# Substitutions in a nanobody against lipoate–protein ligase

The target was lipoate–protein ligase: MHGEYKVPGGKLVVADLRVHNGLLTDVRISGDFFLEPPEALDAINHALSGLPAEADEAQLSEAVARALPADAELFGFSPDAVAVVVRRALA

Starting nanobody, numbered sequentially along the chain: EVQLVESGGGLVQPGRSLTLSCAASGFSVSDYNLGWYRQAPGKQRELVAAIIVDDTQYADSVKGRFTISRDNAKNSIYLQMNSLRPEDTALYYCAAKESRGEYVLYWGQGTQVTVSS

Structure prediction before any mutation:
């Protein structure tokens, strides 16, 4: 499953994922952004895996925000942008 | 072979300016998202300036003092550093991430900037 979201202002976020037994699996976030440290991207992917496919944007955004290290730097996207792109991949 | 080669580092006094250059080979800088990172001893690496598609973005600590730019004809990236402070002392790296990518794909070796009286 594939979704794309161009954040207002021109930044692209991409989600690739599967659904297995009603749960998100194999989540990979990519796009035109920088994220530091690189382990924060792994944390986002891991936090989204295992969530219900019916999770709304607020639940998805909260899971992403909670998974990020306190010192993470996001250039060009946000937890809300990830939530939007995941819902688009599921549509 | 892909390479990113930084130059222009050195020892400068506080308040002075320095321009870093990063020459790329093996790929076109126009096709990548580009960044300058720095790492001071005992600190984590941080992204200080980026070109993401057509936009520039800066860390708050350097905003208004540093300017990232790109020269597609020379296949090069630059960092203009003004009003340098001792806390800007670090090894500076250029980096390239593919458009629509996950992680930084290419790193330079770094050039040392030391700001000291």
């Amino acid at each position: 499953m594939h979704g794309e979201y161009k954040v207002p202002g021109g930044k692209l976020v991409v989600a690739d994922l599967r659904v297995h037994n009603g749960l998100l699996t194999d989540v990979r976030i990519s796009g035109d952004f920088f994220l530091e440290p690189p382990e924060a991207l792994d944390a986002i992917n891991h936090a989204l895996s295992g969530l219900p496919a019916e999770a709304d944007e607020a639940q998805l955004s909260e899971a992403v925000a909670r998974a990020l290290p306190a010192d993470a730097e996001l250039f060009g996207f946000s937890p809300d942008a990830v939530a939007v792109v995941v819902r688009r991949a599921l549509a | 072979e892909v390479q990113l080669v930084e130059s222009g580092g050195g020892l400068v006094q506080p308040g002075r300016s320095l321009t870093l250059s990063c020459a790329a080979s093996g790929f076109s800088v126009s096709d990548y998202n580009l960044g300058w990172y720095r790492q001071a001893p005992g600190k984590q690496r941080e992204l200080v300036a980026a070109i993401i598609v057509d936009d520039t973005q800066y860390a708050d600590s350097v905003k208004g003092r540093f300017t990232i730019s790109r020269d597609n004809a020379k296949n090069s990236i630059y960092l203009q550093m003004n009003s340098l402070r001792p806390e800007d002392t670090a090894l500076y790296y250029c980096a390239a991430k593919e458009s629509r990518g996950e992680y930084v794909l290419y790193w330079g070796q770094g050039t040392q900037v030391t700001v000291s009286s």

All structures and binding outcomes here were computational predictions, and none was measured.

## CDR2 and CDR3 at the interface

Step 1 tried D55G+G101S on the starting design, the first incumbent (the best design so far). Binder Asp55 in CDR2 had formed a salt bridge with target Lys11, and binder Gly101 in CDR3 a backbone-to-backbone hydrogen bond with target Gly31. The pair was predicted to be very harmful, and no reliable complex emerged. Losing the charge pair or restricting the flexible glycine backbone could each have been responsible.

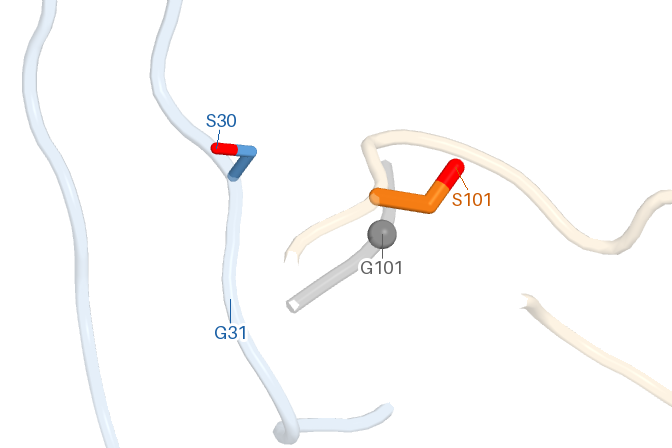
G101S near target Ser30 and Gly31, with the old side chain in gray, the new one in orange and target residues in blue. The close-ups each come from a single predicted structure, whose polar contacts are dashed; some don't hold up in repeat predictions, and the text doesn't count them.

Step 2, E102V, replaced a CDR3 glutamate that had made a salt bridge with target Arg28 and rested against Ser30 and Leu41. The predicted effect was severely harmful, and the binder's placement became uncertain. Short, branched valine may have surrendered the salt bridge without reaching far enough to compensate through packing.

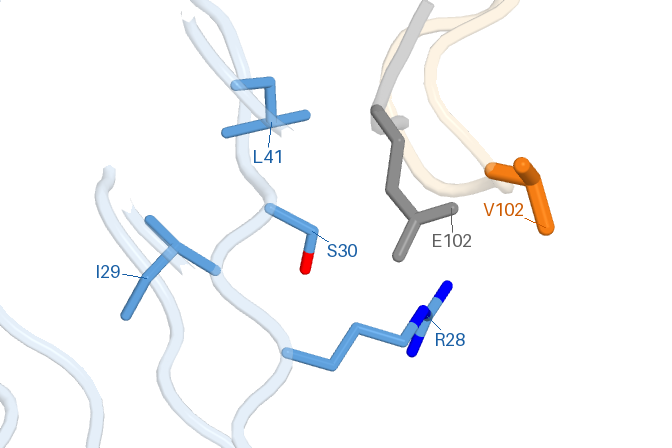
E102V with target Arg28, Ile29, Ser30 and Leu41.

Step 3 combined Q57F+E102L. In CDR2, Gln57 had touched target Phe75 and hydrogen-bonded to the backbone of Gly76, while binder Glu102 had engaged target Arg28, Ser30 and Leu41. The combination was predicted to be helpful and became the incumbent. The new Phe57 lay against target Lys11, Phe75 and Gly76, and the new Leu102 against target Pro38 and Leu41. Nonpolar packing plausibly outweighed the lost polar bonds, although this step could not divide the credit between the substitutions.

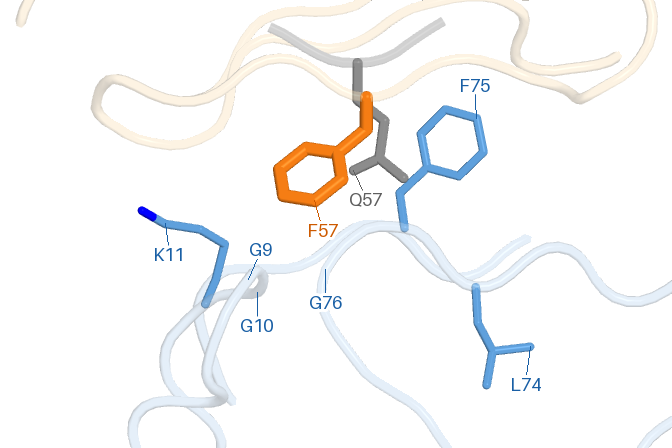
Q57F among target residues including Lys11, Phe75 and Gly76.

Step 4, D54Y, changed a CDR2 aspartate that had no persistent contact with the target. It was predicted to be very harmful, leaving no dependable binding geometry. The contacts did not explain this, though an effect on the loop's shape was possible.

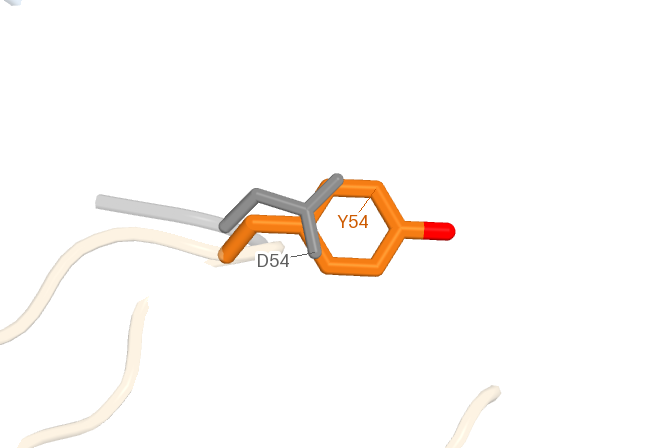
D54Y, with no target residue near enough to be drawn.

## CDR3 beside target Asp32, Phe34 and Leu41

In step 5, L102Y put an aromatic ring where the binder's leucine had met target Pro38 and Leu41. The prediction was that this was strongly harmful. The tyrosine touched target Arg28, Ile29 and Leu41 and hydrogen-bonded to Asn45, but the Pro38 contact was gone. The larger, more polar side chain probably fitted this helical patch poorly, despite finding new partners.

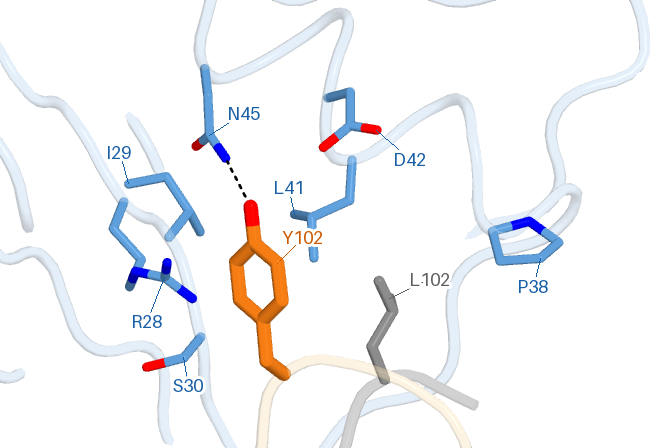
L102Y with target residues including Arg28, Ile29, Pro38, Leu41 and Asn45.

Step 6 made S99K at a CDR3 serine that had hydrogen-bonded to target Asp32. It was predicted to be harmless but brought no gain, so the incumbent stayed. The lysine only grazed Asp32. Placing a positive charge near a negative one had not produced a salt bridge, perhaps because the long side chain was poorly oriented.

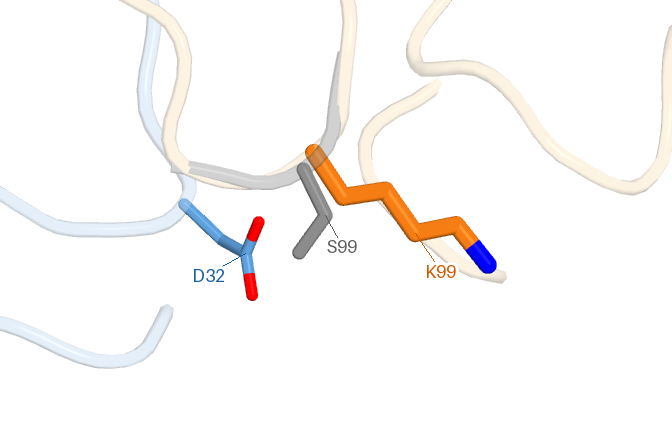
S99K beside target Asp32.

Step 7 shortened two CDR3 side chains through R100S+L102S. Binder Arg100 had leaned on target Gly31 and hydrogen-bonded through its own backbone to Asp32, while binder Leu102 had covered target Pro38 and Leu41. Together the substitutions were predicted to be highly harmful, and the complex could not be modelled with confidence. Small, polar serines probably supplied too little packing surface, but their separate effects were unresolved here.

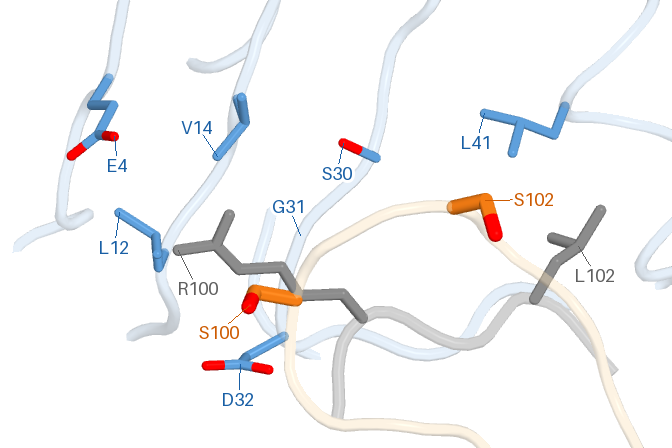
R100S+L102S with target residues including Leu12, Gly31, Asp32 and Leu41.

Step 8, K97V, removed a CDR3 lysine that had hydrogen-bonded to the backbone of target Phe33 and lain along Phe34. The modelled outcome was very harmful, with no trustworthy bound arrangement. Lysine offered a long hydrocarbon stem tipped with a hydrogen-bond donor, and valine likely failed because it had neither the reach nor the donor.

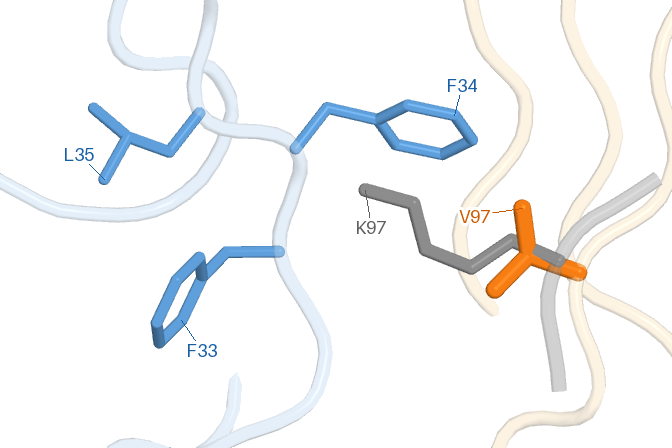
K97V laid onto the earlier design's pose, with target Phe33, Phe34 and Leu35.

## Around target Lys11, Leu12 and residues 31–34

Step 9 introduced V53E in CDR2, where the valine had been in contact with target Lys11. This was predicted to be helpful, and it was carried forward. The glutamate kept that contact and added a salt bridge to Lys11. It also sat near the negative charge of target Asp32, but attraction to the lysine apparently outweighed any repulsion.

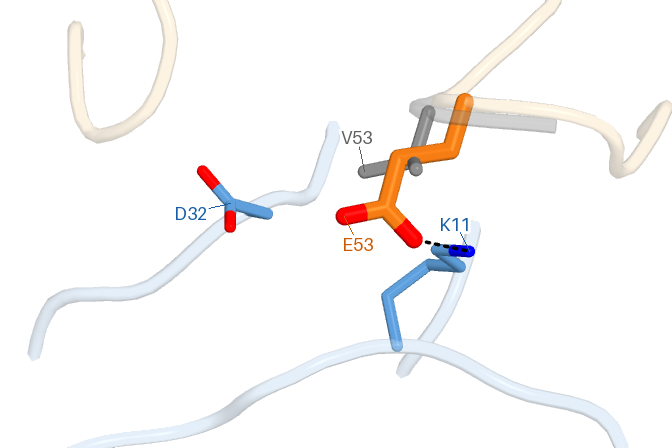
V53E with target Lys11 and Asp32.

Step 10 returned to binder Lys97, still bonded to the target's Phe33 backbone and resting against Phe34, with K97W. The substitution was predicted to be severely harmful, and the binder found no convincing position. Tryptophan's rigid bulk probably could not reproduce lysine's bond to the backbone. Taken with valine, this suggested that hydrophobic surface alone was insufficient here.

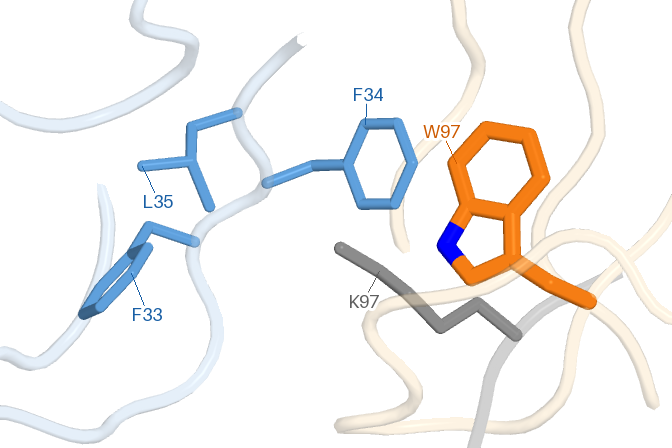
K97W with target Phe33, Phe34 and Leu35.

Step 11, S99R, again replaced the binder serine that hydrogen-bonded to target Asp32. In the prediction it was harmless, leaving the design about level with the incumbent, which was retained. Like lysine, arginine made only glancing contact with Asp32. The serine's hydrogen bond therefore seemed dispensable.

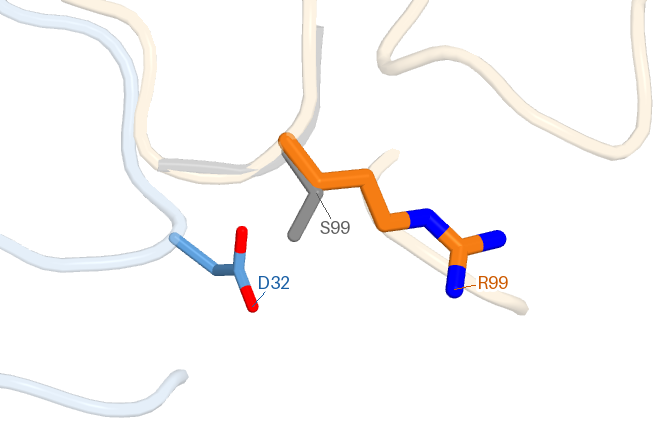
S99R beside target Asp32.

Step 12 made R100M, at the arginine that touched target Gly31 and used its backbone to hydrogen-bond to Asp32. Predicted to be helpful, this design became the incumbent. The methionine settled against target Leu12, Gly31 and Asp32, without the backbone bond. A flexible, uncharged side chain plausibly suited the nonpolar surface of Leu12 better than arginine's charged tip had.

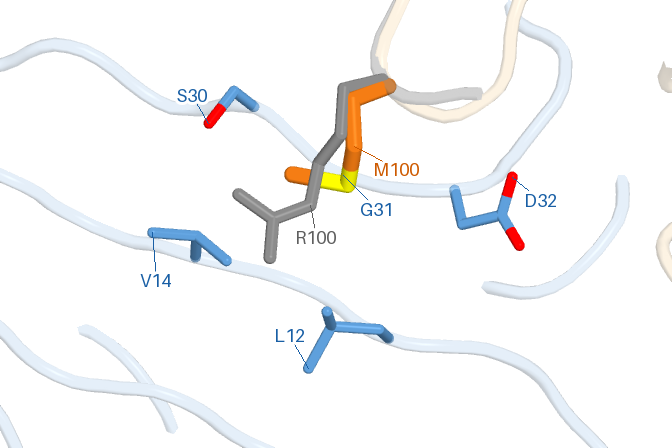
R100M with target Leu12, Val14, Ser30, Gly31 and Asp32.

Step 13 altered CDR2 with E53V+F57M. Binder Glu53 had paired with target Lys11 close to Asp32, and binder Phe57 had contacted target Lys11, Phe75 and Gly76. The result was predicted to be very harmful. Val53 made no lasting contact with the target, whereas Met57 kept the same neighbours as the phenylalanine. The lost salt bridge, the lost aromatic ring or both might have accounted for the decline.

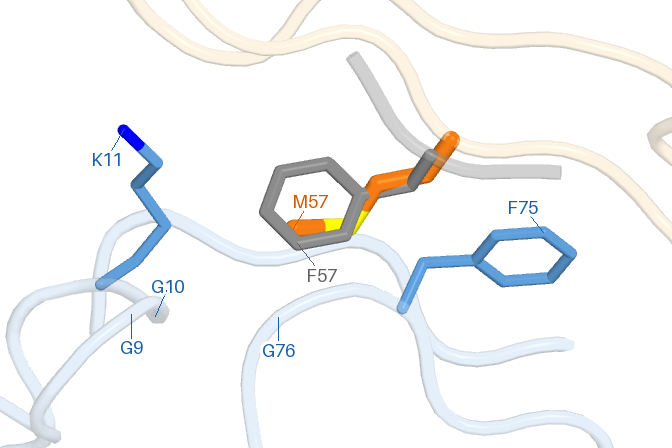
F57M with target Gly9, Gly10, Lys11, Phe75 and Gly76.

In step 14, M100S replaced the methionine lying against target Leu12, Gly31 and Asp32. The computed effect was strongly harmful. The serine no longer reached Leu12 and merely brushed the other two. Because arginine and methionine had both been accommodated, the position appeared to need a long side chain, which might also have explained part of step 7.

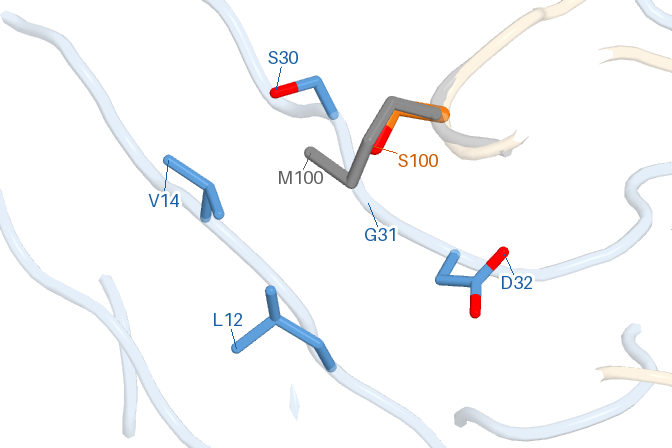
M100S with target Leu12, Val14, Ser30, Gly31 and Asp32.

## The target helix at Pro38 and Leu41

Step 15, L102E, restored the starting glutamate in place of the leucine that contacted target Pro38 and Leu41. The reversal was predicted to be harmful. The glutamate still touched target Leu41, but it lost Pro38, sat near negatively charged Asp42 and did not recover its salt bridge to Arg28. This isolated one half of step 3: in this background leucine was preferred, probably because it covered the nonpolar patch without charge repulsion.

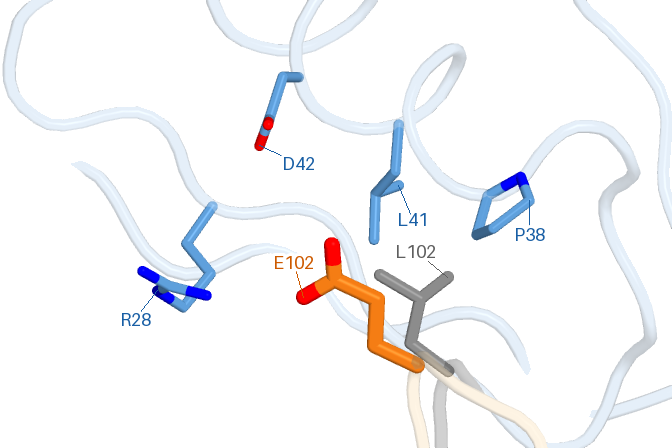
L102E with target Arg28, Pro38, Leu41 and Asp42.

## CDR1 near target Phe34

Step 16 applied G35D to a CDR1 glycine that had only light contact with target Phe34. It was predicted to be highly harmful, and no credible bound structure resulted. Aspartate may have crowded the space beside the ring or buried a charge there.

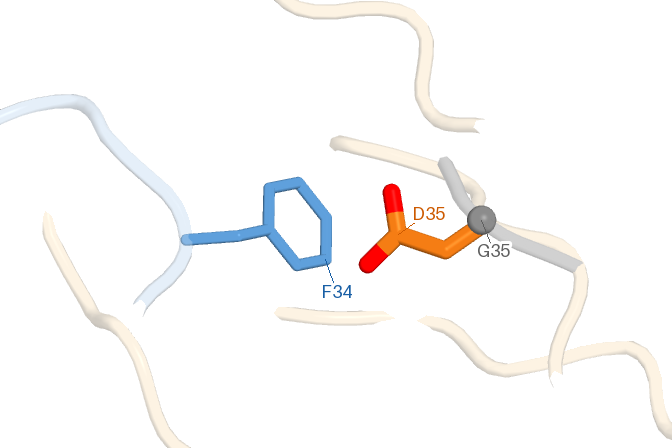
G35D laid onto the earlier design's pose, with target Phe34.

Step 17, L34H, changed the neighbouring binder leucine, which had also just skimmed target Phe34. It was predicted to be harmless, with no advantage, and was not kept. The histidine's contact with that ring was equally faint, suggesting that this side chain contributed little directly to the interface.

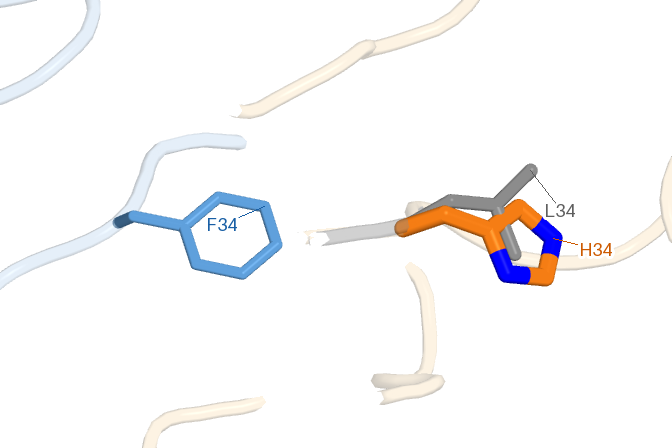
Binder substitution L34H near target Phe34.

## The whole interface

The best design was the incumbent from step 12, carrying V53E+Q57F+R100M+E102L. Relative to the start, these substitutions together were predicted to be very helpful, and the interface was modelled with confidence.

Its sequence was: EVQLVESGGGLVQPGRSLTLSCAASGFSVSDYNLGWYRQAPGKQRELVAAIIEDDTFYADSVKGRFTISRDNAKNSIYLQMNSLRPEDTALYYCAAKESMGLYVLYWGQGTQVTVSS

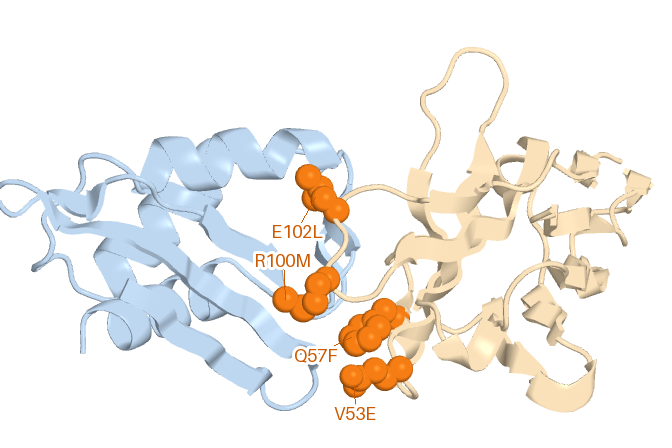
The final complex, with the target in pale blue, the binder in pale orange and side chains that differ from the start as orange spheres.

In the final model, target Phe34 was surrounded by binder Asn33, Leu47, Ala50, Ile52 and Lys97, while binder Tyr37 hydrogen-bonded to target Glu36. Of these binder positions only 97 was varied, and the predictions favored its lysine, able both to lie along the ring and to bond to the target backbone.

In CDR2, they favored glutamate at 53, joining binder Asp55 in pairing with target Lys11. Phenylalanine at 57, against target Phe75, belonged to the preferred combination, although its effect was never isolated. In CDR3, they favored long, flexible methionine at 100 beside target Leu12, and nonpolar leucine at 102 over target Pro38 and Leu41. Binder positions 34 and 99 tolerated the substitutions tried without benefiting.

The predictions argued against valine or tryptophan at binder position 97, serine at 100, and valine, tyrosine or glutamate at 102, where shape seemed to matter as well as hydrophobicity. They also disfavored aspartate in place of binder Gly35 and tyrosine in place of Asp54, so a residue with little target contact was not necessarily free to change.